Target: OmpA family protein from Bacteroidota (possibly one domain of it), numbered sequentially along the chain shown: MAKRIFESGSAAILPASVPELKKALLTLKNNVNMGMEIRGHTDDVGTEKYNLALSEARAKAVYDYLVSGGIEPSRLSYTGMGETQPIADNNTPEGRKQNRRTEFKVIAN
Starting binder, a nanobody, also numbered sequentially rather than by an antibody scheme: QVQLVESGGGLVQAGGSLRLSCAASGFTVSTANMYWYRQAPGKEREWVAAILGSSGYIEYADSVKGRFTISRDNAKNTVYLQMNSLKPEDTAVYYCYVLRPDGYWGQGTQVTVSA

Structure prediction before any mutation:
């Protein structure tokens, strides 16, 4: 996902992110047996404890959005990963931007 | 039908306080992602505060931390924004917003802070 979902340093979902979140919602609605884990990730700026809490809150916010859209809670889970799973170099602004992400993992089909 | 109705705006001198209310219907605030935004004249609408989900996780924009407090009363299905130590730059229309799964805005309430 190229677009930022949340306000900086926050679990508040940006109104501009709604179109992308609706794609995830529609996918779940069109695939009634699909389960999905929402994983939150941060860069390495800040403490590990803070980043774990932030990532968990972000994943929870997306989870709550999907439930509000009619997805059965039993089809969803959410996990904050904090800074523990970087996909890019945290020493560069571009790498940190890539690490600040929300991951949607299919866990049943 | 989802509806959000803000109230509590007005004219106040710098250093003063106001409490905004957002009465919700058509959904339960206790499990929703609820937000306050504001829009000053000639500026884009900006996020102010959030109270998220059943946990009630709370966050604020840096410009209001320590001065504003978001809260909710689940029995009244209402979200509040207590605004203390108000400054002229807080002058704006304040909006309540919920995301489920479409985004819904209230009509807004005007807050004017005079020097």
């Amino acid at each position: 996902m190229a677009k930022r979902i949340f306000e900086s340093g926050s679990a508040a979902i940006l109104p501009a992110s709604v179109p992308e979140l609706k794609k995830a919602l529609l996918t779940l609605k069109n695939n009634v047996n699909m389960g999905m884990e929402i994983r939150g990730h941060t860069d390495d700026v800040g403490t590990e404890k803070y980043n774990l809490a932030l990532s968990e809150a972000r994943a929870k916010a997306v989870y709550d959005y999907l439930v509000s859209g009619g997805i059965e809670p039993s089809r969803l889970s959410y996990t904050g990963m904090g800074e523990t799973q970087p996909i890019a170099d945290n020493n560069t602004p571009e790498g940190r931007k890539q690490n600040r992400r929300t991951e949607f993992k299919v866990i049943a089909n | 039908q989802v509806q959000l109705v803000e109230s509590g705006g007005g004219l106040v001198q710098a250093g003063g306080s106001l409490r905004l209310s957002c009465a919700a219907s058509g959904f339960t605030v206790s499990t929703a992602n609820m937000y306050w935004y504001r829009q000053a004249p000639g500026k884009e609408r900006e996020w102010v505060a959030a109270i998220l989900g059943s946990s009630g996780y709370i966050e604020y924009a840096d410009s209001v931390k320590g001065r504003f407090t978001i809260s909710r009363d689940n029995a009244k299905n209402t979200v509040y924004l207590q605004m203390n130590s108000l400054k002229p730059e807080d002058t704006a229309v304040y909006y309540c917003y919920v995301l489920r799964p479409d985004g819904y805005w209230g009509q807004g309430t005007q807050v004017t802070v005079s020097a």
The structures and the outcomes below are all computed, not measured, so read every effect on binding as a model's prediction.

What happens when E59, in the binder's CDR2, becomes serine? The mutant is E59S, compared with the starting design.

Result: E59S comes out ahead in the prediction and becomes the incumbent. E59 hydrogen-bonds to the target's S10 and to the backbone of its A11, and also lies against S10. S59 keeps only the hydrogen bond to S10, while the binder's Y57 gains one to the backbone of target A11. The edited position itself makes fewer contacts, so a contact count would not foretell this gain. One inference is that a negative charge is unwelcome here.

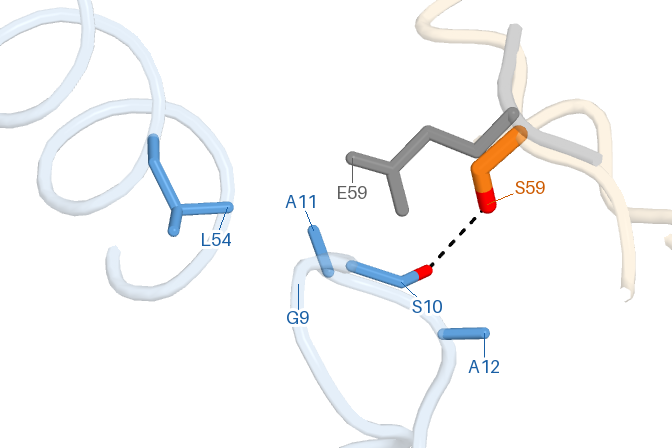
E59S beside target residues G9, S10, A11, A12 and L54, with the old side chain gray, the new one orange and the target blue. Throughout, dashed lines are the polar contacts of just the one model drawn; some don't hold up in repeat predictions, and the text doesn't count them.

What if the same CDR2 position carries a nonpolar branched side chain? The mutant is S59V.

Result: S59V is much less likely to bind, by the model, and the incumbent keeps S59. The serine's hydrogen bond to target S10 disappears, and V59 merely rests against that residue. The binder's Y57 also loses its hydrogen bond to the backbone of target A11. Valine's side chain cannot hydrogen-bond, which probably contributes to the large predicted loss beside a polar residue such as S10.

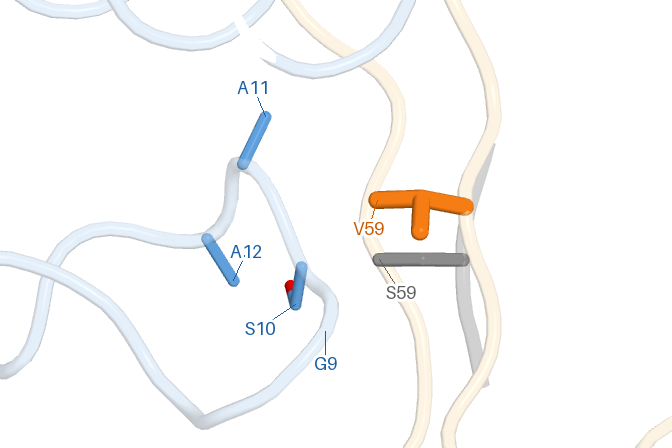
S59V beside target residues G9, S10, A11 and A12.

How does the complex respond when R100, in CDR3, becomes leucine? The mutant is R100L.

Result: R100L comes out behind in the prediction, so R100 stays. In the incumbent, R100 only brushes the target's S68. L100 is no better anchored, grazing target Y65 and S68, though its neighbor in the binder, P101, now rests against S68. The edit removes a positive charge, but the contacts do not show why that should matter, and the cause remains open.

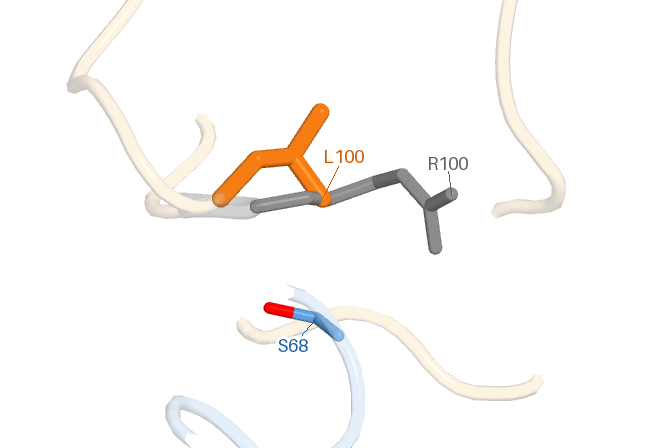
R100L beside target residue S68.

What does a large aromatic ring do at position 33 of CDR1, in place of asparagine? The mutant is N33F.

Result: N33F is predicted to stabilize the complex, and it joins E59S in the incumbent. N33 makes a single hydrogen bond, to the backbone of target A61. F33 gives that up and lies against the target's I13, A61, D64 and Y65. Elsewhere in the binder, Y35 now touches target I13, Y37 hydrogen-bonds to target E7, and W105 lies against target P15. The likely reason is that a big nonpolar ring buries more surface here than a small polar side chain.

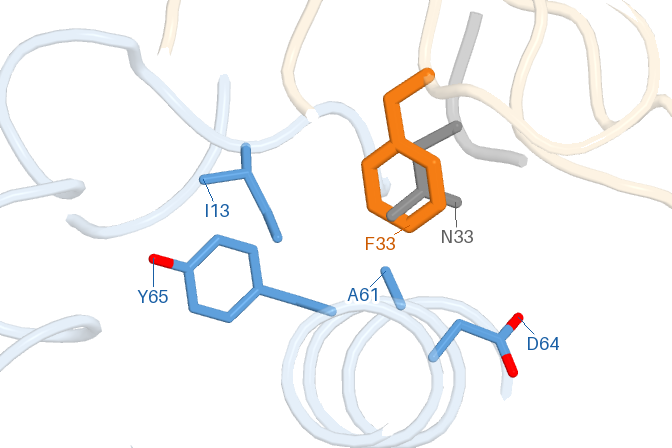
N33F beside target residues I13, A61, D64 and Y65.

Back at position 59 in CDR2, what does aspartate do in place of serine? The mutant is S59D.

Result: a large predicted loss, and S59 remains. D59 still hydrogen-bonds to target S10, just as serine does, so keeping that bond is not enough. The clearest difference is the negative charge. Glutamate at this position also ranks below serine in the prediction, which fits the inference that acidic side chains are a poor match here.

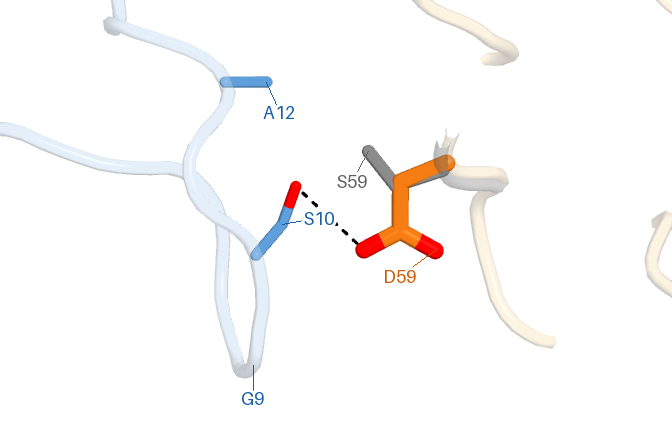
S59D beside target residues G9, S10 and A12.

And what if position 59 holds a tyrosine, much larger than serine but still able to hydrogen-bond? The mutant is S59Y.

Result: the model sees essentially no change, and the incumbent stands. Y59 trades the hydrogen bond with target S10 for contact with S10 and A11. In the binder, L52 picks up target A12, while Y57 loses both its hydrogen bond to the A11 backbone and its contact with A11. Broad contact from the aromatic ring may roughly offset what is lost.

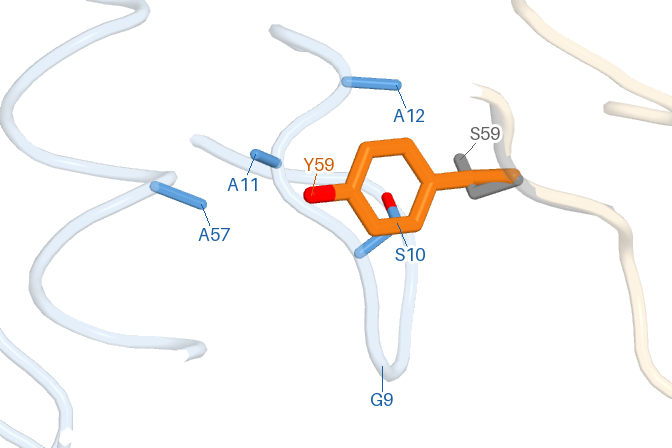
S59Y beside target residues G9, S10, A11, A12 and A57.

Does it matter if A50, in CDR2, becomes the slightly larger valine? The mutant is A50V.

Result: the prediction hardly moves, and A50 is kept. The alanine only grazes target A12, whereas V50 sits firmly against it. The extra contact between two small nonpolar side chains is probably too modest to shift the outcome.

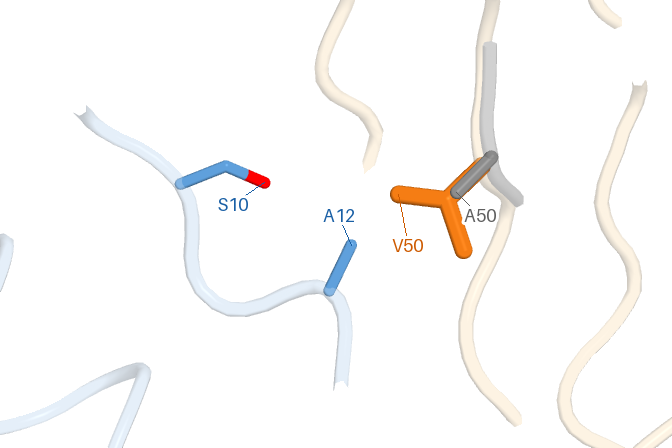
A50V beside target residues S10 and A12.

What follows when L52, also in CDR2, becomes phenylalanine? The mutant is L52F.

Result: by the model, F52 and L52 are about equally likely to bind, so the incumbent is unchanged. L52 lightly touches the target's A11 and A12, and F52 rests more fully on both and reaches A61 as well. Both side chains are nonpolar, and the added contact brings no predicted gain. The contacts do not say why.

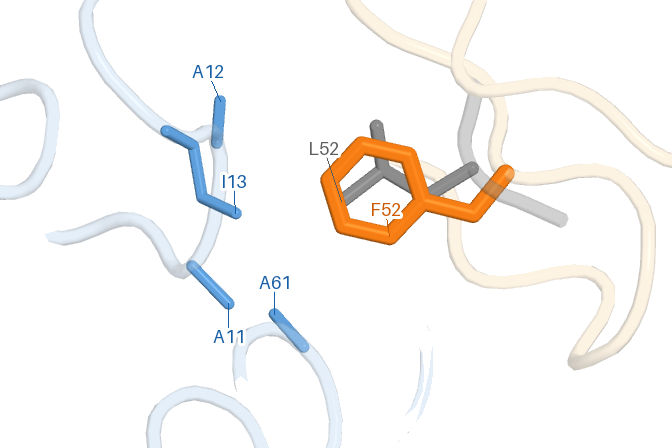
L52F beside target residues A11, A12, I13 and A61.

How does asparagine, polar but uncharged, behave at position 59? The mutant is S59N.

Result: S59N is predicted to destabilize the complex strongly, and serine stays in place. The hydrogen bond to target S10 is replaced by one to the backbone of target G9, with N59 resting against S10. Charge cannot be the explanation this time. The larger side chain binds a different partner, but the contacts alone do not account for so large a predicted drop.

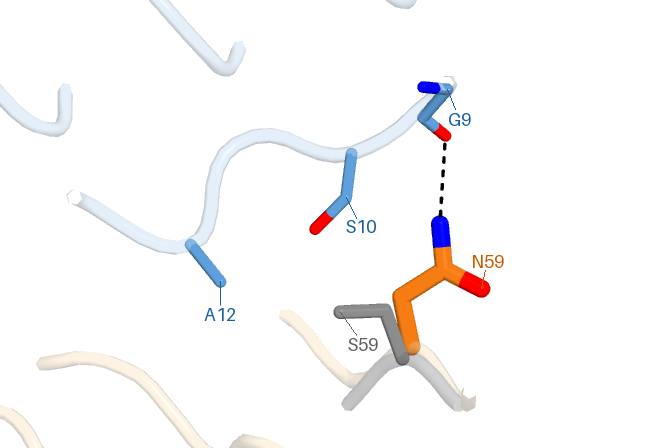
S59N beside target residues G9, S10 and A12.

What happens when L99, in CDR3, becomes the polar glutamine? The mutant is L99Q.

Result: L99Q is less likely to bind, by the model, and L99 is retained. The leucine touches the target's I13, V18 and Y65. Q99 still meets I13 and V18 and adds a hydrogen bond to the I13 backbone, but it loses Y65. A polar side chain is probably a weaker match for these largely nonpolar neighbors, even with a new hydrogen bond.

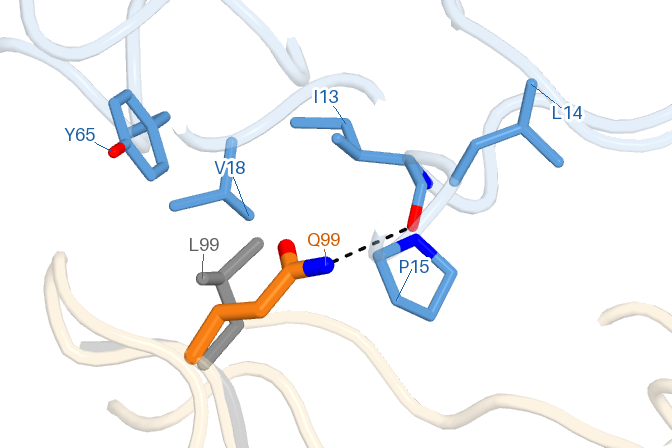
L99Q beside target residues I13, L14, P15, V18 and Y65.

What if Y57, in CDR2, is cut down to valine? The mutant is Y57V.

Result: a predicted loss, and the incumbent keeps its tyrosine. Y57 hydrogen-bonds to the backbone of target A11 and lies against A11 and A57. V57 holds no lasting contact with the target at all. The smaller side chain lacks both the aromatic ring and the hydroxyl, which plausibly explains the missing contacts.

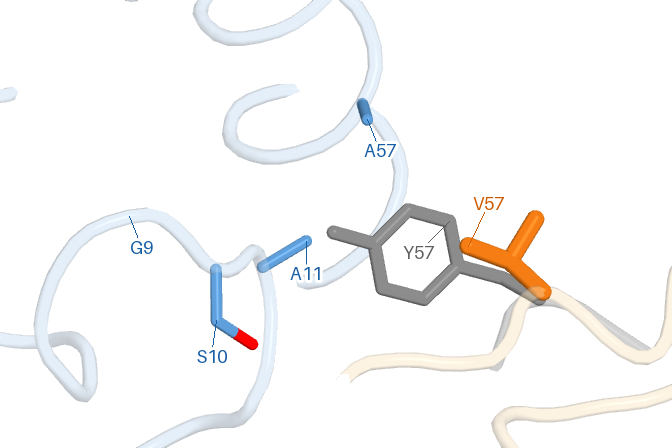
Y57V beside target residues G9, S10, A11 and A57.

Can isoleucine, with the same atoms as leucine but branched differently, stand in at position 99 of CDR3? The mutant is L99I.

Result: L99I falls behind the incumbent in the prediction, so leucine remains. I99 touches the same three target residues, I13, V18 and Y65. The changes lie elsewhere in the binder: D102 gains contact with target K22, Y35 loses target I13, and P101 loses target G69. Since size and polarity barely differ, side-chain shape is the likeliest cause.

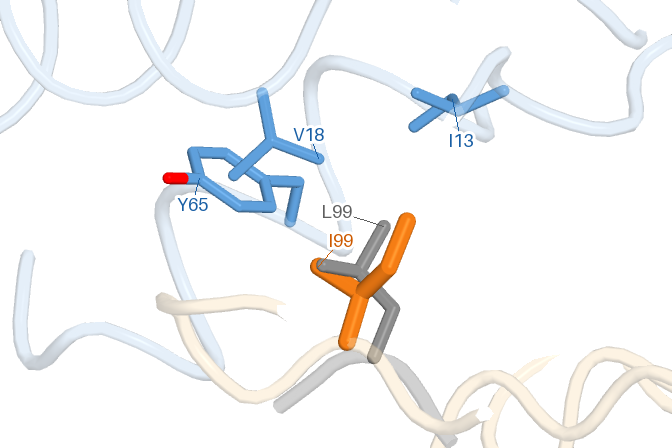
L99I beside target residues I13, V18 and Y65.

What does valine do at position 101 of CDR3, where the incumbent has proline? The mutant is P101V.

Result: P101V comes out ahead in the prediction, and the incumbent now carries E59S + N33F + P101V. P101 lies against the target's L25, Y65 and G69. V101 touches K22 and L25 instead. The hydrogen bond from the binder's own backbone at this position to target Y65 survives the edit. The contacts shift rather than grow, so they do not explain the predicted gain.

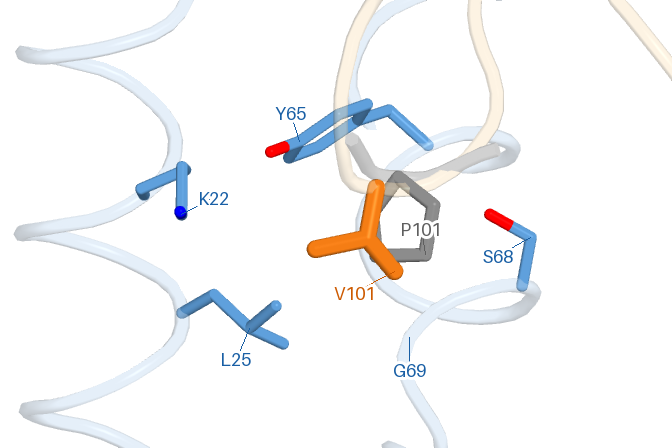
P101V beside target residues K22, L25, Y65, S68 and G69.

How much depends on the tyrosine at position 35 of CDR1 if leucine replaces it? The mutant is Y35L.

Result: no real difference, according to the model, and Y35 stays. Y35 touches the target's A12 and I13 and hydrogen-bonds to the I13 backbone. L35 loses that bond and only skims the same two residues. On contacts alone one would expect a loss, so this level outcome goes unexplained.

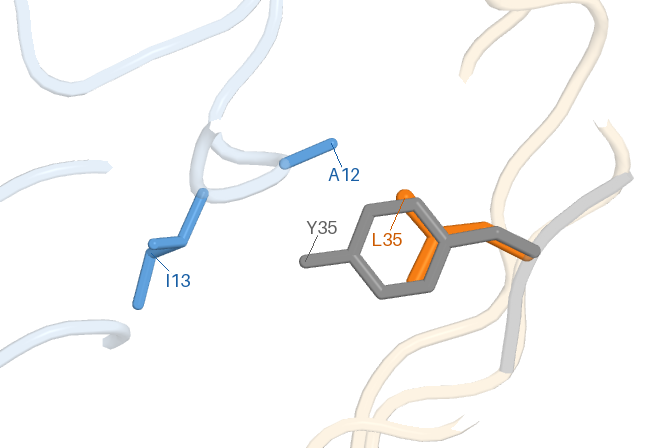
Y35L beside target residues A12 and I13.

What if Y97, in CDR3, becomes the much smaller threonine? The mutant is Y97T.

Result: Y97T is far less likely to bind, by the model, and Y97 is kept. The tyrosine rests against target P15. With threonine, the model cannot settle where the side chain sits, so no new contacts can be read. Losing an aromatic ring that faces a proline is a plausible cause of the large predicted drop.

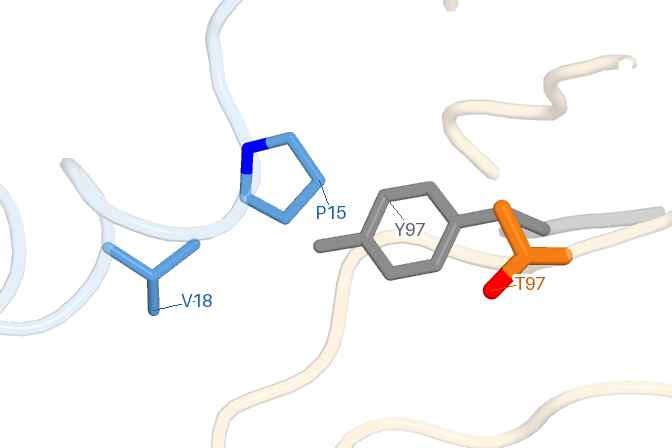
Y97T beside target residues P15 and V18.

Does one extra carbon in the side chain matter at position 102 of CDR3? The mutant is D102E.

Result: the two versions come out level in the prediction, and D102 remains. Both acids form a salt bridge with target K22, and E102 also lies against it. In the binder, L52 gains target A12 while V101 loses K22. Keeping the negative charge opposite the lysine probably matters more than the length of the side chain.

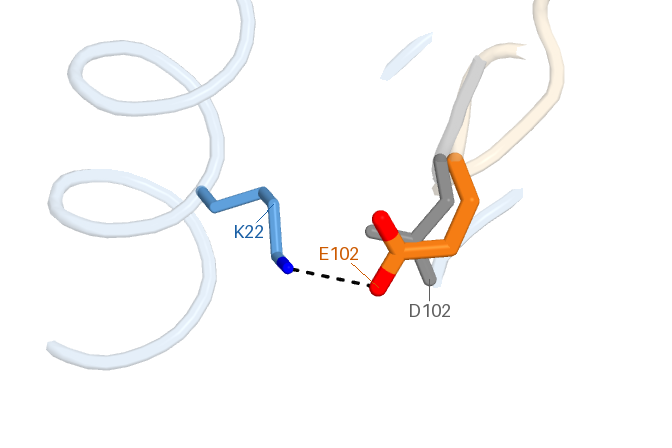
D102E beside target residue K22.

How does the site take tryptophan, the bulkiest side chain, at position 99 of CDR3? The mutant is L99W.

Result: L99W is predicted to destabilize the complex severely, so the incumbent still has L99. The leucine's contacts with target I13, V18 and Y65 give way to a side chain the model cannot place with confidence. Tryptophan is probably too large for the space leucine fills.

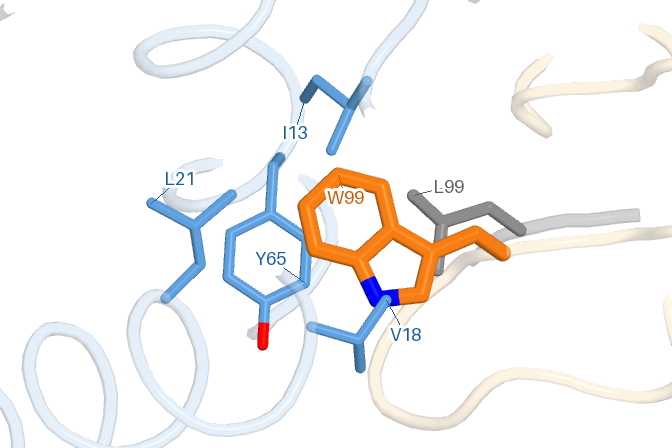
L99W beside target residues I13, V18, L21 and Y65.

And what does tryptophan do at position 50 of CDR2, where the incumbent has a small alanine? The mutant is A50W.

Result: A50W falls far behind in the prediction, and A50 stays. W50 does rest against the target's A11 and A12, where alanine only grazes A12. Yet L52 loses its contact with A11, and Y57 loses both its contact with A11 and its hydrogen bond to the A11 backbone, although D102 gains contact with K22. The bulky ring probably crowds out its CDR2 neighbors.

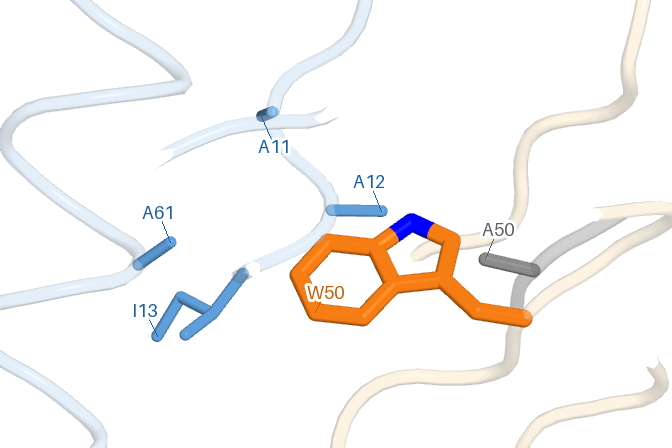
A50W beside target residues A11, A12, I13 and A61.

The overall best is the incumbent carrying E59S + N33F + P101V, predicted to be far ahead of the starting binder: QVQLVESGGGLVQAGGSLRLSCAASGFTVSTAFMYWYRQAPGKEREWVAAILGSSGYISYADSVKGRFTISRDNAKNTVYLQMNSLKPEDTAVYYCYVLRVDGYWGQGTQVTVSA

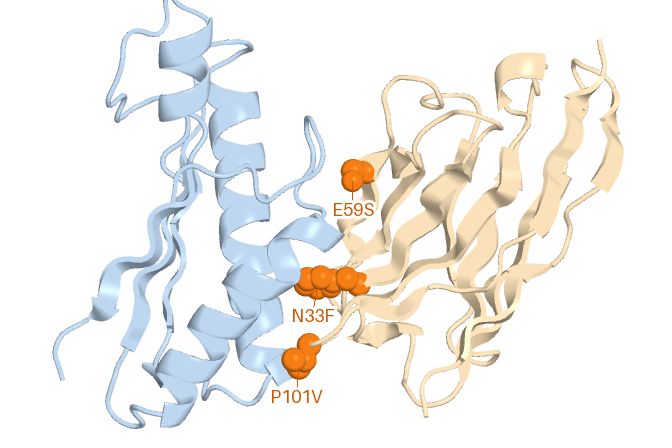
The whole complex, with the target pale blue, the binder pale orange and the side chains that differ from the start shown as orange spheres.

What does this target want from a binder? The predictions favor a mostly nonpolar and aromatic surface, with a few well-placed polar partners.

At position 33, they favor a large aromatic side chain over asparagine, set against target I13, A61 and D64. At position 99, they favor leucine: glutamine, isoleucine and tryptophan all fall behind, so being nonpolar is not enough, and size and shape seem to count too. Y97 against target P15 and Y57 against A11 and A57 are best left as tyrosines, judging by the one replacement tried at each. At position 101, valine is favored over proline, for reasons the contacts leave open.

At position 59, serine suits target S10. Tyrosine is predicted to do as well, but valine, aspartate and asparagine are best avoided, and glutamate also trails serine. Opposite target K22, an acid at position 102 is a sensible choice, and aspartate and glutamate look interchangeable.

Position 50 tolerates valine but not tryptophan. Positions 35 and 52 accept the single swaps tried without a predicted cost, and R100 is better kept than changed to leucine. Y37, W47 and W105 also touch the target, but none was varied, so their importance is untested.

Above all, more contact does not guarantee a better prediction: look at whether an edit disturbs its neighbors as well as at what it touches.